# Tuning a nanobody against 6-carboxy-5,6,7,8-tetrahydropterin synthase

The starting design is a 112-residue nanobody modelled against a helix-and-loop surface of 6-carboxy-5,6,7,8-tetrahydropterin synthase from Planctomycetota. All structures and binding outcomes here are computed, and none is measured.

Target: MAAMLLTREFSFEAAHHLTKLPSGPEPVHGHTWRLNVTLEGPVQPDGMVFDFVKLGDVVEKKVLKKLDHADLNRVVANPSAERVALWVWKQLEALPLLSAVQVWECEGCSVTYRGEREKERV

Starting nanobody: EVQLVESGGGLVQAGGSLRLSCVASGISIDLNFLAWYRQPPGNERDWVATIVNGYTKYADSVKGRFTVSRDNAKNTLYLQMNSLEPEDTATYYCWDFDGDIWGQGTLVTVSS

A model of the two together, with the target as the first chain:
Amino acid sequence: MAAMLLTREFSFEAAHHLTKLPSGPEPVHGHTWRLNVTLEGPVQPDGMVFDFVKLGDVVEKKVLKKLDHADLNRVVANPSAERVALWVWKQLEALPLLSAVQVWECEGCSVTYRGEREKERV
Amino acid sequence: EVQLVESGGGLVQAGGSLRLSCVASGISIDLNFLAWYRQPPGNERDWVATIVNGYTKYADSVKGRFTVSRDNAKNTLYLQMNSLEPEDTATYYCWDFDGDIWGQGTLVTVSS
């Protein structure tokens, strides 16, 4: 059965600062973050892997309501893109087919977390 | 109007089994994003299992011990709980994501 990747893109405005740099904590700064959430699965009889609107609603309720217009340091400890990606993954744990979370801290600067694949061995 | 009613909770010894039911009215369960959550005493509500269309997913803490399923003819969602541990003690809730509707819960107590 063929599987497809379904990705929905989101953005939010948030401030953060890293607290454990070798030079000491950096100043607080804000920017636009981007978030891609990817599901992987077979196309269902309705012609979709998963309903994009439902995916959007889940991410809005579980992630964006907490991060948008927020200071990420109040939500995620030492909020690097990596830690934000892991935090987002946890918030979306009830979502079936979750395959990847990609977080863009800046243009050209992203981290992708793919979780643990249950089935595959190479 | 959507209603979800859980039943099947009770007192069970560690290692035992229980089957919880969630009877839905006002929705068809074969299309909805439905889940089981549990709230241990003094704690927040934790996700347990999801069923949507033909997909199921389980929290790591219950994988291999719990099975979510549904019976479309009875419009009922089930949670089969095997090899129960005292840490599974909680009030179990059925949740309909689409309507953001919760049942009233059913208490499961696992004694050592």

Numbering is sequential along each chain, with no antibody scheme. The binder's F33 (CDR1), W47 (framework) and T50, V52, Y55 and K57 (CDR2) gather around the target's E93 to L97 loop. From CDR3, F97 and D98 meet a target helix at K54, D57 and V58. Mutated positions always belong to the binder, and each variant is built on and compared with the template, the best design so far.

## CDR2 and its neighbours at the target loop

The first variant changes T to M at position 50, Y to L at 55 and K to A at 57. T50 and K57 hydrogen-bond to the target loop's backbone, while Y55 packs on target P42, Q44, P96 and L97 and hydrogen-bonds to Q44. What happens to predicted binding is that it drops sharply. No reliable pose emerges. Neither methionine nor alanine can replace those side-chain hydrogen bonds, which may matter, but the mutations aren't separated.

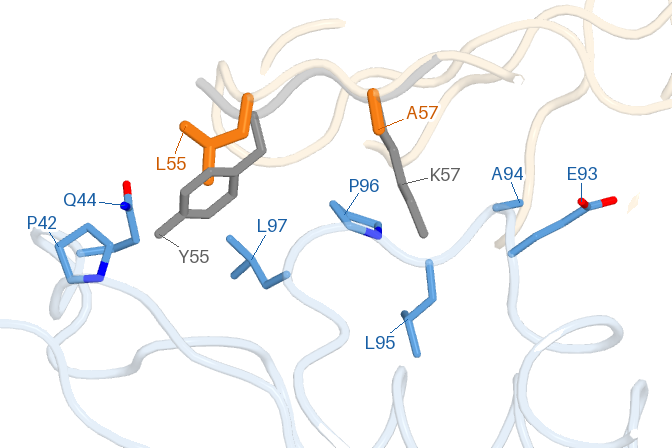
Positions 55 (Y to L) and 57 (K to A) overlaid on the template's pose near target Q44 and E93 to L97, with old side chains gray, new ones orange and target residues blue. The close-ups each come from a single predicted structure, whose polar contacts are dashed; the description keeps to bonds found in a majority of the models.

Next come F to R at position 33 and Y to W at 55. F33 rests on target F50, L95 and P96, and Y55 reaches toward Q44. It would seem that this pair leaves predicted affinity far lower. The model cannot place the binder with confidence. A charge on a greasy patch and a bulkier ring are both plausible causes.

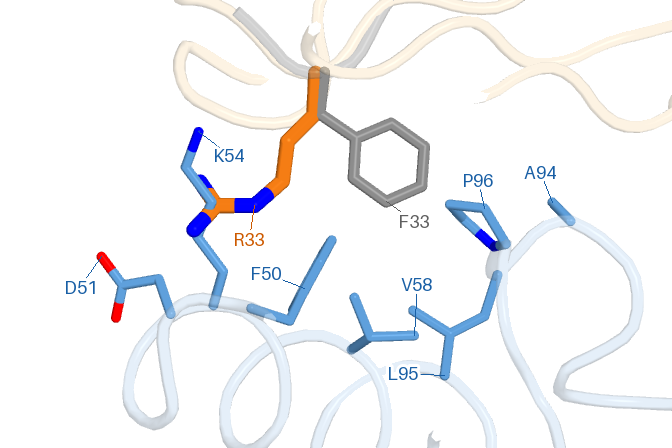
F to R at position 33, overlaid on the template's pose near target F50, L95 and P96.

Another variant combines Y to H at position 55, K to E at 57 and D to E at 98. Besides the loop contacts of Y55 and K57, this involves D98's salt bridge to target K54. Checked in silico, it looks like a downgrade. The pose is uncertain, though glutamate at 57 would be a poor partner for backbone carbonyls, which need a hydrogen-bond donor.

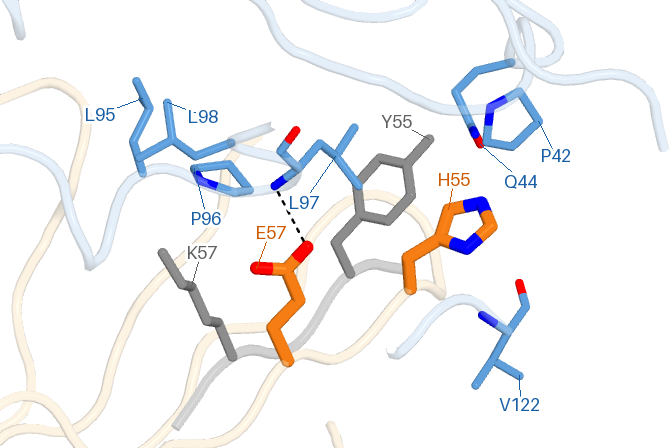
Y to H at position 55 and K to E at 57, with target Q44, L95, P96 and L97.

Now take V to A at position 52 and Y to A at 55, where both original residues touch target P96. Predicted binding goes down. A52 still meets P96, and binder K57 now leans on it too, but A55 only grazes target P96 and L97. The pair probably leaves too little nonpolar surface covered.

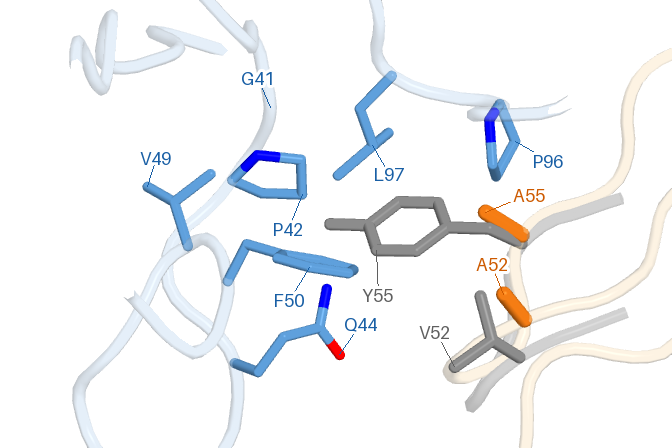
Y to A at position 55 and V to A at 52, near target Q44, P96 and L97.

The following variant has T to I at position 50, K to A at 57 and F to W at 97. T50 bonds to the backbone of target A94, K57 to that of E93 and L95, and F97 lies on target D57 and V58. It would seem that modelled affinity ends up much lower, with no dependable pose. As in the first variant, both backbone-binding side chains are gone, although the tryptophan could also contribute.

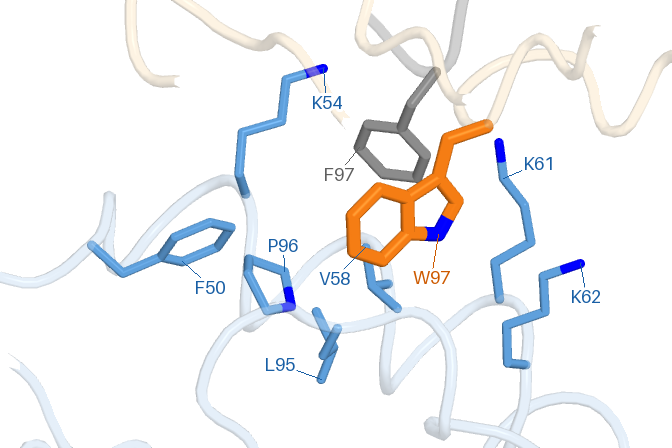
F to W at position 97, with target K54, V58 and K61.

Then there are L to I at position 31, K to R at 57 and D to Y at 100. L31 brushes target K54, K57 holds the loop backbone, and D100 has no steady partner. In silico, this looks like a step down. The binder docks differently: R57 packs on target W89 and R117 and bonds to the backbone of L95 and P96, while Y100 finds Q44 and P45. Keeping the charge at 57 evidently doesn't guarantee the pose when other positions change too.

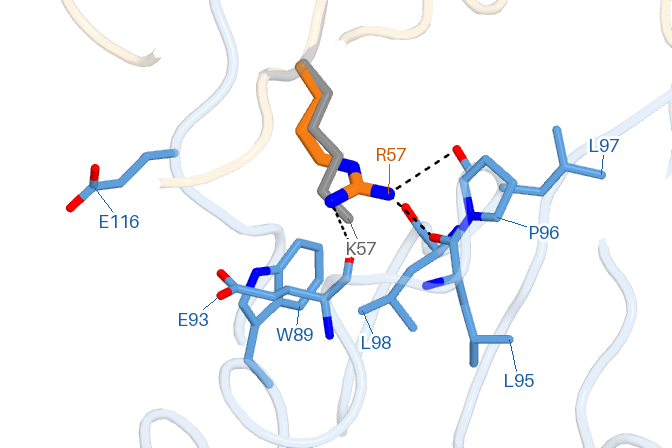
K to R at position 57, with the old binder overlaid on the new pose near target W89, L95 and P96.

## CDR1 and the edges of the hydrophobic patch

Here is a single mutation, F to K at position 33, replacing the ring on target F50, L95 and P96. Predicted binding falls steeply, and no convincing pose remains. Lysine likely fails because it brings a charge into a nonpolar site and lacks the ring's broad packing face.

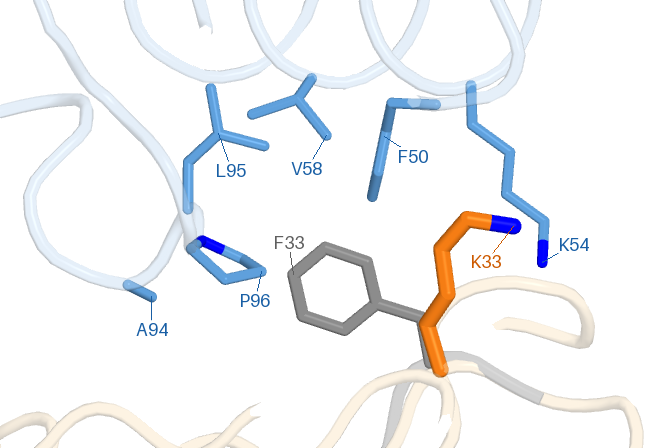
F to K at position 33, overlaid on the template's pose near target F50, L95 and P96.

The next pair is L to F at position 31, at the fringe by target K54, and V to E at 52, on target P96. It would seem that these leave predicted affinity about where it was. F31 makes no lasting contact, and E52 skims target F50, K54 and P96. Binder F33 loses P96, but K57 picks it up and D100 reaches target K61, perhaps compensating.

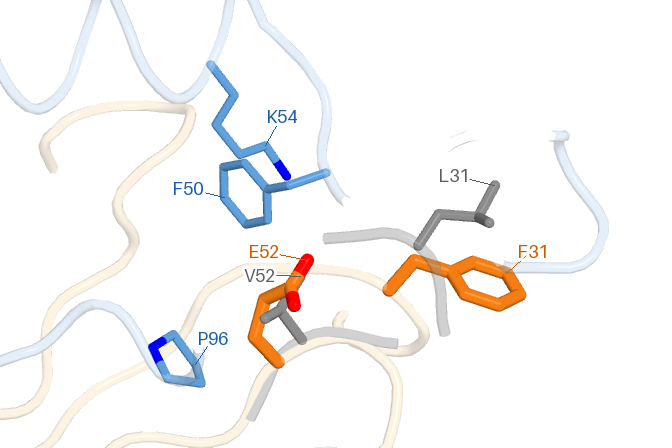
V to E at position 52 and L to F at 31, with target F50, K54 and P96.

Consider N to Q at position 32, F to T at 97 and D to P at 98. N32 has no regular partner, while F97 and D98 engage the target helix. The computed result looks like a wash. T97 still packs on target D57 and V58, and although the salt bridge goes, binder N53 gains a hydrogen bond to K54. Neither the ring at 97 nor that bridge appears essential.

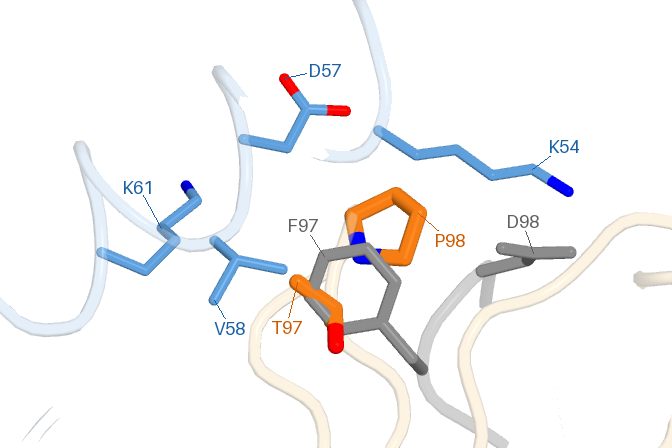
F to T at position 97 and D to P at 98, with target K54, D57, V58 and K61.

Another variant pairs L to P at position 31, by target K54, with Y to V at 55, which spans target P42, Q44, P96 and L97. Predicted binding stays put. P31 has no steady contact and V55 packs only on target L97, so the tyrosine's hydrogen bond seems dispensable.

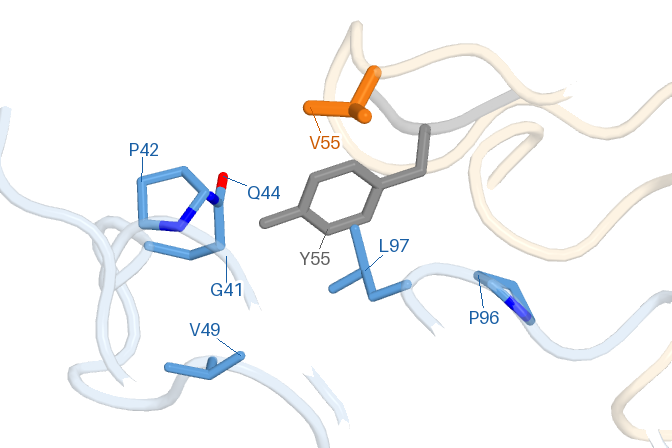
Y to V at position 55, near target Q44, P96 and L97.

Then comes Y to L at position 55 alone, replacing that same ring and its bond to target Q44. It would seem that this leaves modelled affinity higher, and it becomes the template. L55 packs on target P96 and L97, while binder F33 gains target K54 and binder K57 gains P96. A medium aliphatic side chain may let the loop nestle closer. This also points to the mutations at 50 and 57 as the first variant's trouble.

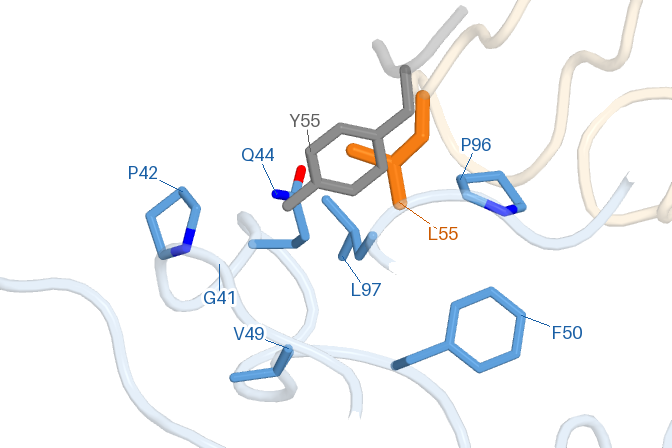
Y to L at position 55, with target Q44, F50, P96 and L97.

## CDR3 and CDR1 around the target helix

The next variant has F to N at position 33, N to K at 53 and W to Y at 95. In this template F33 covers target K54, V58 and A94 to P96, N53 brushes target D46, and W95 lies on target K62. Checked computationally, it looks like a major downgrade, without a trustworthy pose. Losing F33 is the likeliest cause, given the lysine result, but it isn't isolated here.

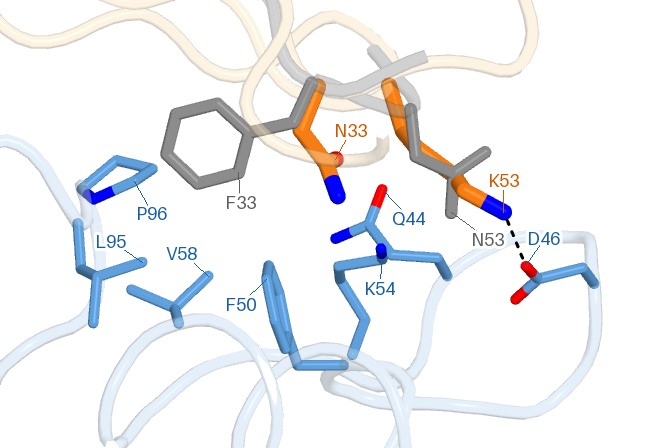
F to N at position 33 and N to K at 53, with target D46, V58, L95 and P96.

Now for L to N at position 31, which grazes target K54, and F to L at 97, which lies on target D57, V58 and K61. Predicted binding goes up, and both mutations join the template. N31 stays peripheral, while binder L97 keeps D57 and V58 and makes a backbone hydrogen bond with K61. Binder D100 also packs on K61, though F33 lets go of K54. The smaller leucine may seat CDR3 better, but the credit belongs to the pair.

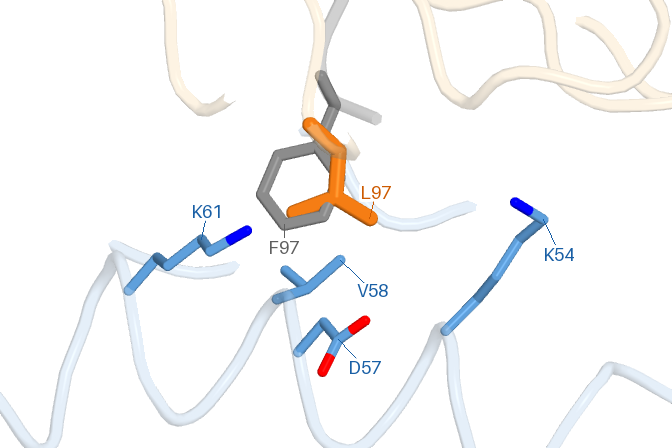
F to L at position 97, with target K54, D57, V58 and K61.

N to D at position 32 alters a residue that only skirts target K54. It would seem that predicted affinity is essentially unchanged. D32 is just as marginal, so the added charge probably lacks the close contact needed to help.

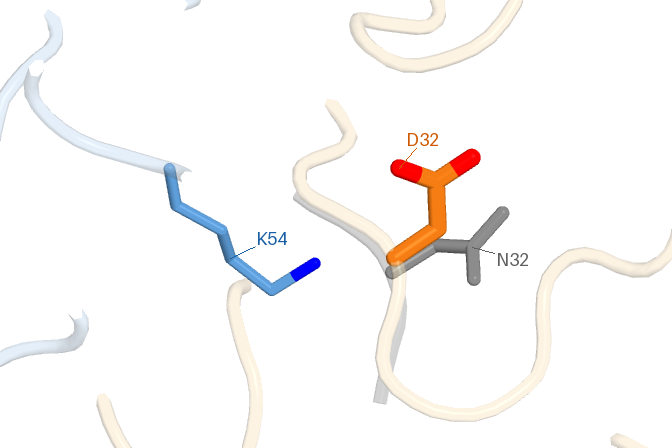
N to D at position 32, beside target K54.

Next are G to N at position 54, G to H at 99 and D to E at 100. Neither glycine has a steady target contact, whereas D100 packs on target K61 and forms a salt bridge with K65. In silico, this looks like an upgrade, and all three are carried forward. E100 keeps the same partners, N54 and H99 gain none, and binder F33 loses target F50. The contacts don't explain the gain; glutamate's reach or stiffer loops might.

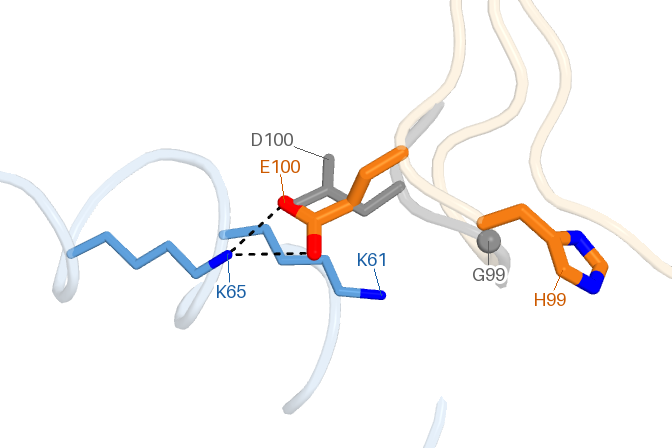
D to E at position 100 and G to H at 99, with target K61 and K65.

S to D at position 28 and D to S at 30 swap CDR1 residues that have no stable target partner. Predicted binding holds level. Both stay clear of the target, which presumably explains it, although binder K57 adds packing on target L95.

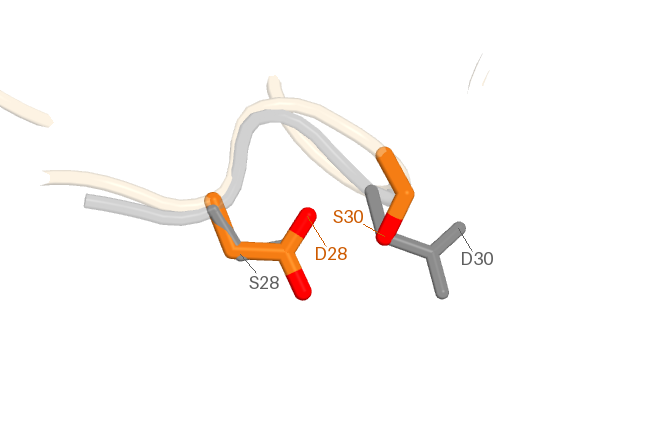
S to D at position 28 and D to S at 30, with no target residue close enough to draw.

F to E at position 33 replaces the ring now sitting on target V58, A94, L95 and P96. It would seem that this leaves modelled affinity far lower. E33 makes no sustained contact, and binder L97 loses target D57. Since both charges fare badly at 33, the site probably needs hydrophobic bulk.

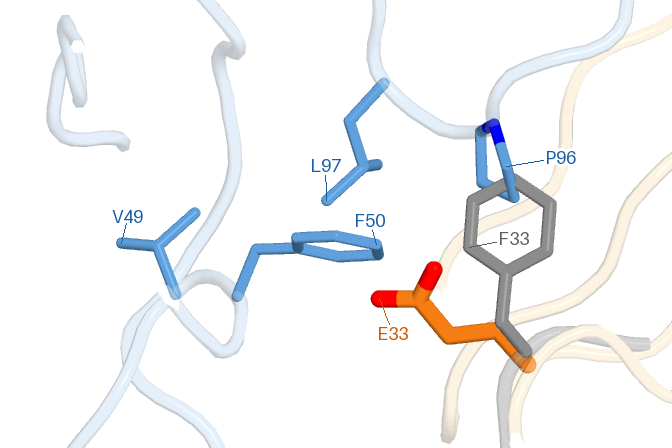
F to E at position 33, with the old binder overlaid on the new pose near target F50, P96 and L97.

## The complete interface

The best design carries L to N at position 31, G to N at 54, Y to L at 55, F to L at 97, G to H at 99 and D to E at 100. It is predicted to bind far better than the start, with a confidently modelled interface.

Final nanobody: EVQLVESGGGLVQAGGSLRLSCVASGISIDNNFLAWYRQPPGNERDWVATIVNNLTKYADSVKGRFTVSRDNAKNTLYLQMNSLEPEDTATYYCWDLDHEIWGQGTLVTVSS

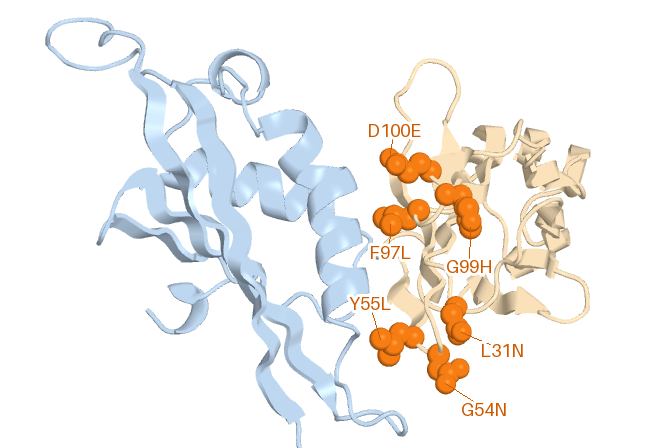
The final complex, with the target pale blue, the binder pale orange and side chains that differ from the start as orange spheres.

The predictions favor a hydrophobic centre on the target's A94 to L97 loop, with binder F33 also reaching target V58, W47 alongside, and leucine rather than tyrosine at 55. They also favor keeping T50 and K57 as hydrogen-bond donors to that loop's backbone, though neither is tested alone.

Along the target helix, the favored arrangement has leucine at binder position 97 against V58 and K61, W95 on K62, and acids at 98 and 100 facing K54 and K65, with the bridge to K54 apparently optional. Binder positions 28, 30 and 32 tolerate the substitutions tried. The predictions argue most clearly against a charge at 33, and more tentatively against removing the donors at 50 and 57 or trimming both 52 and 55 to alanine.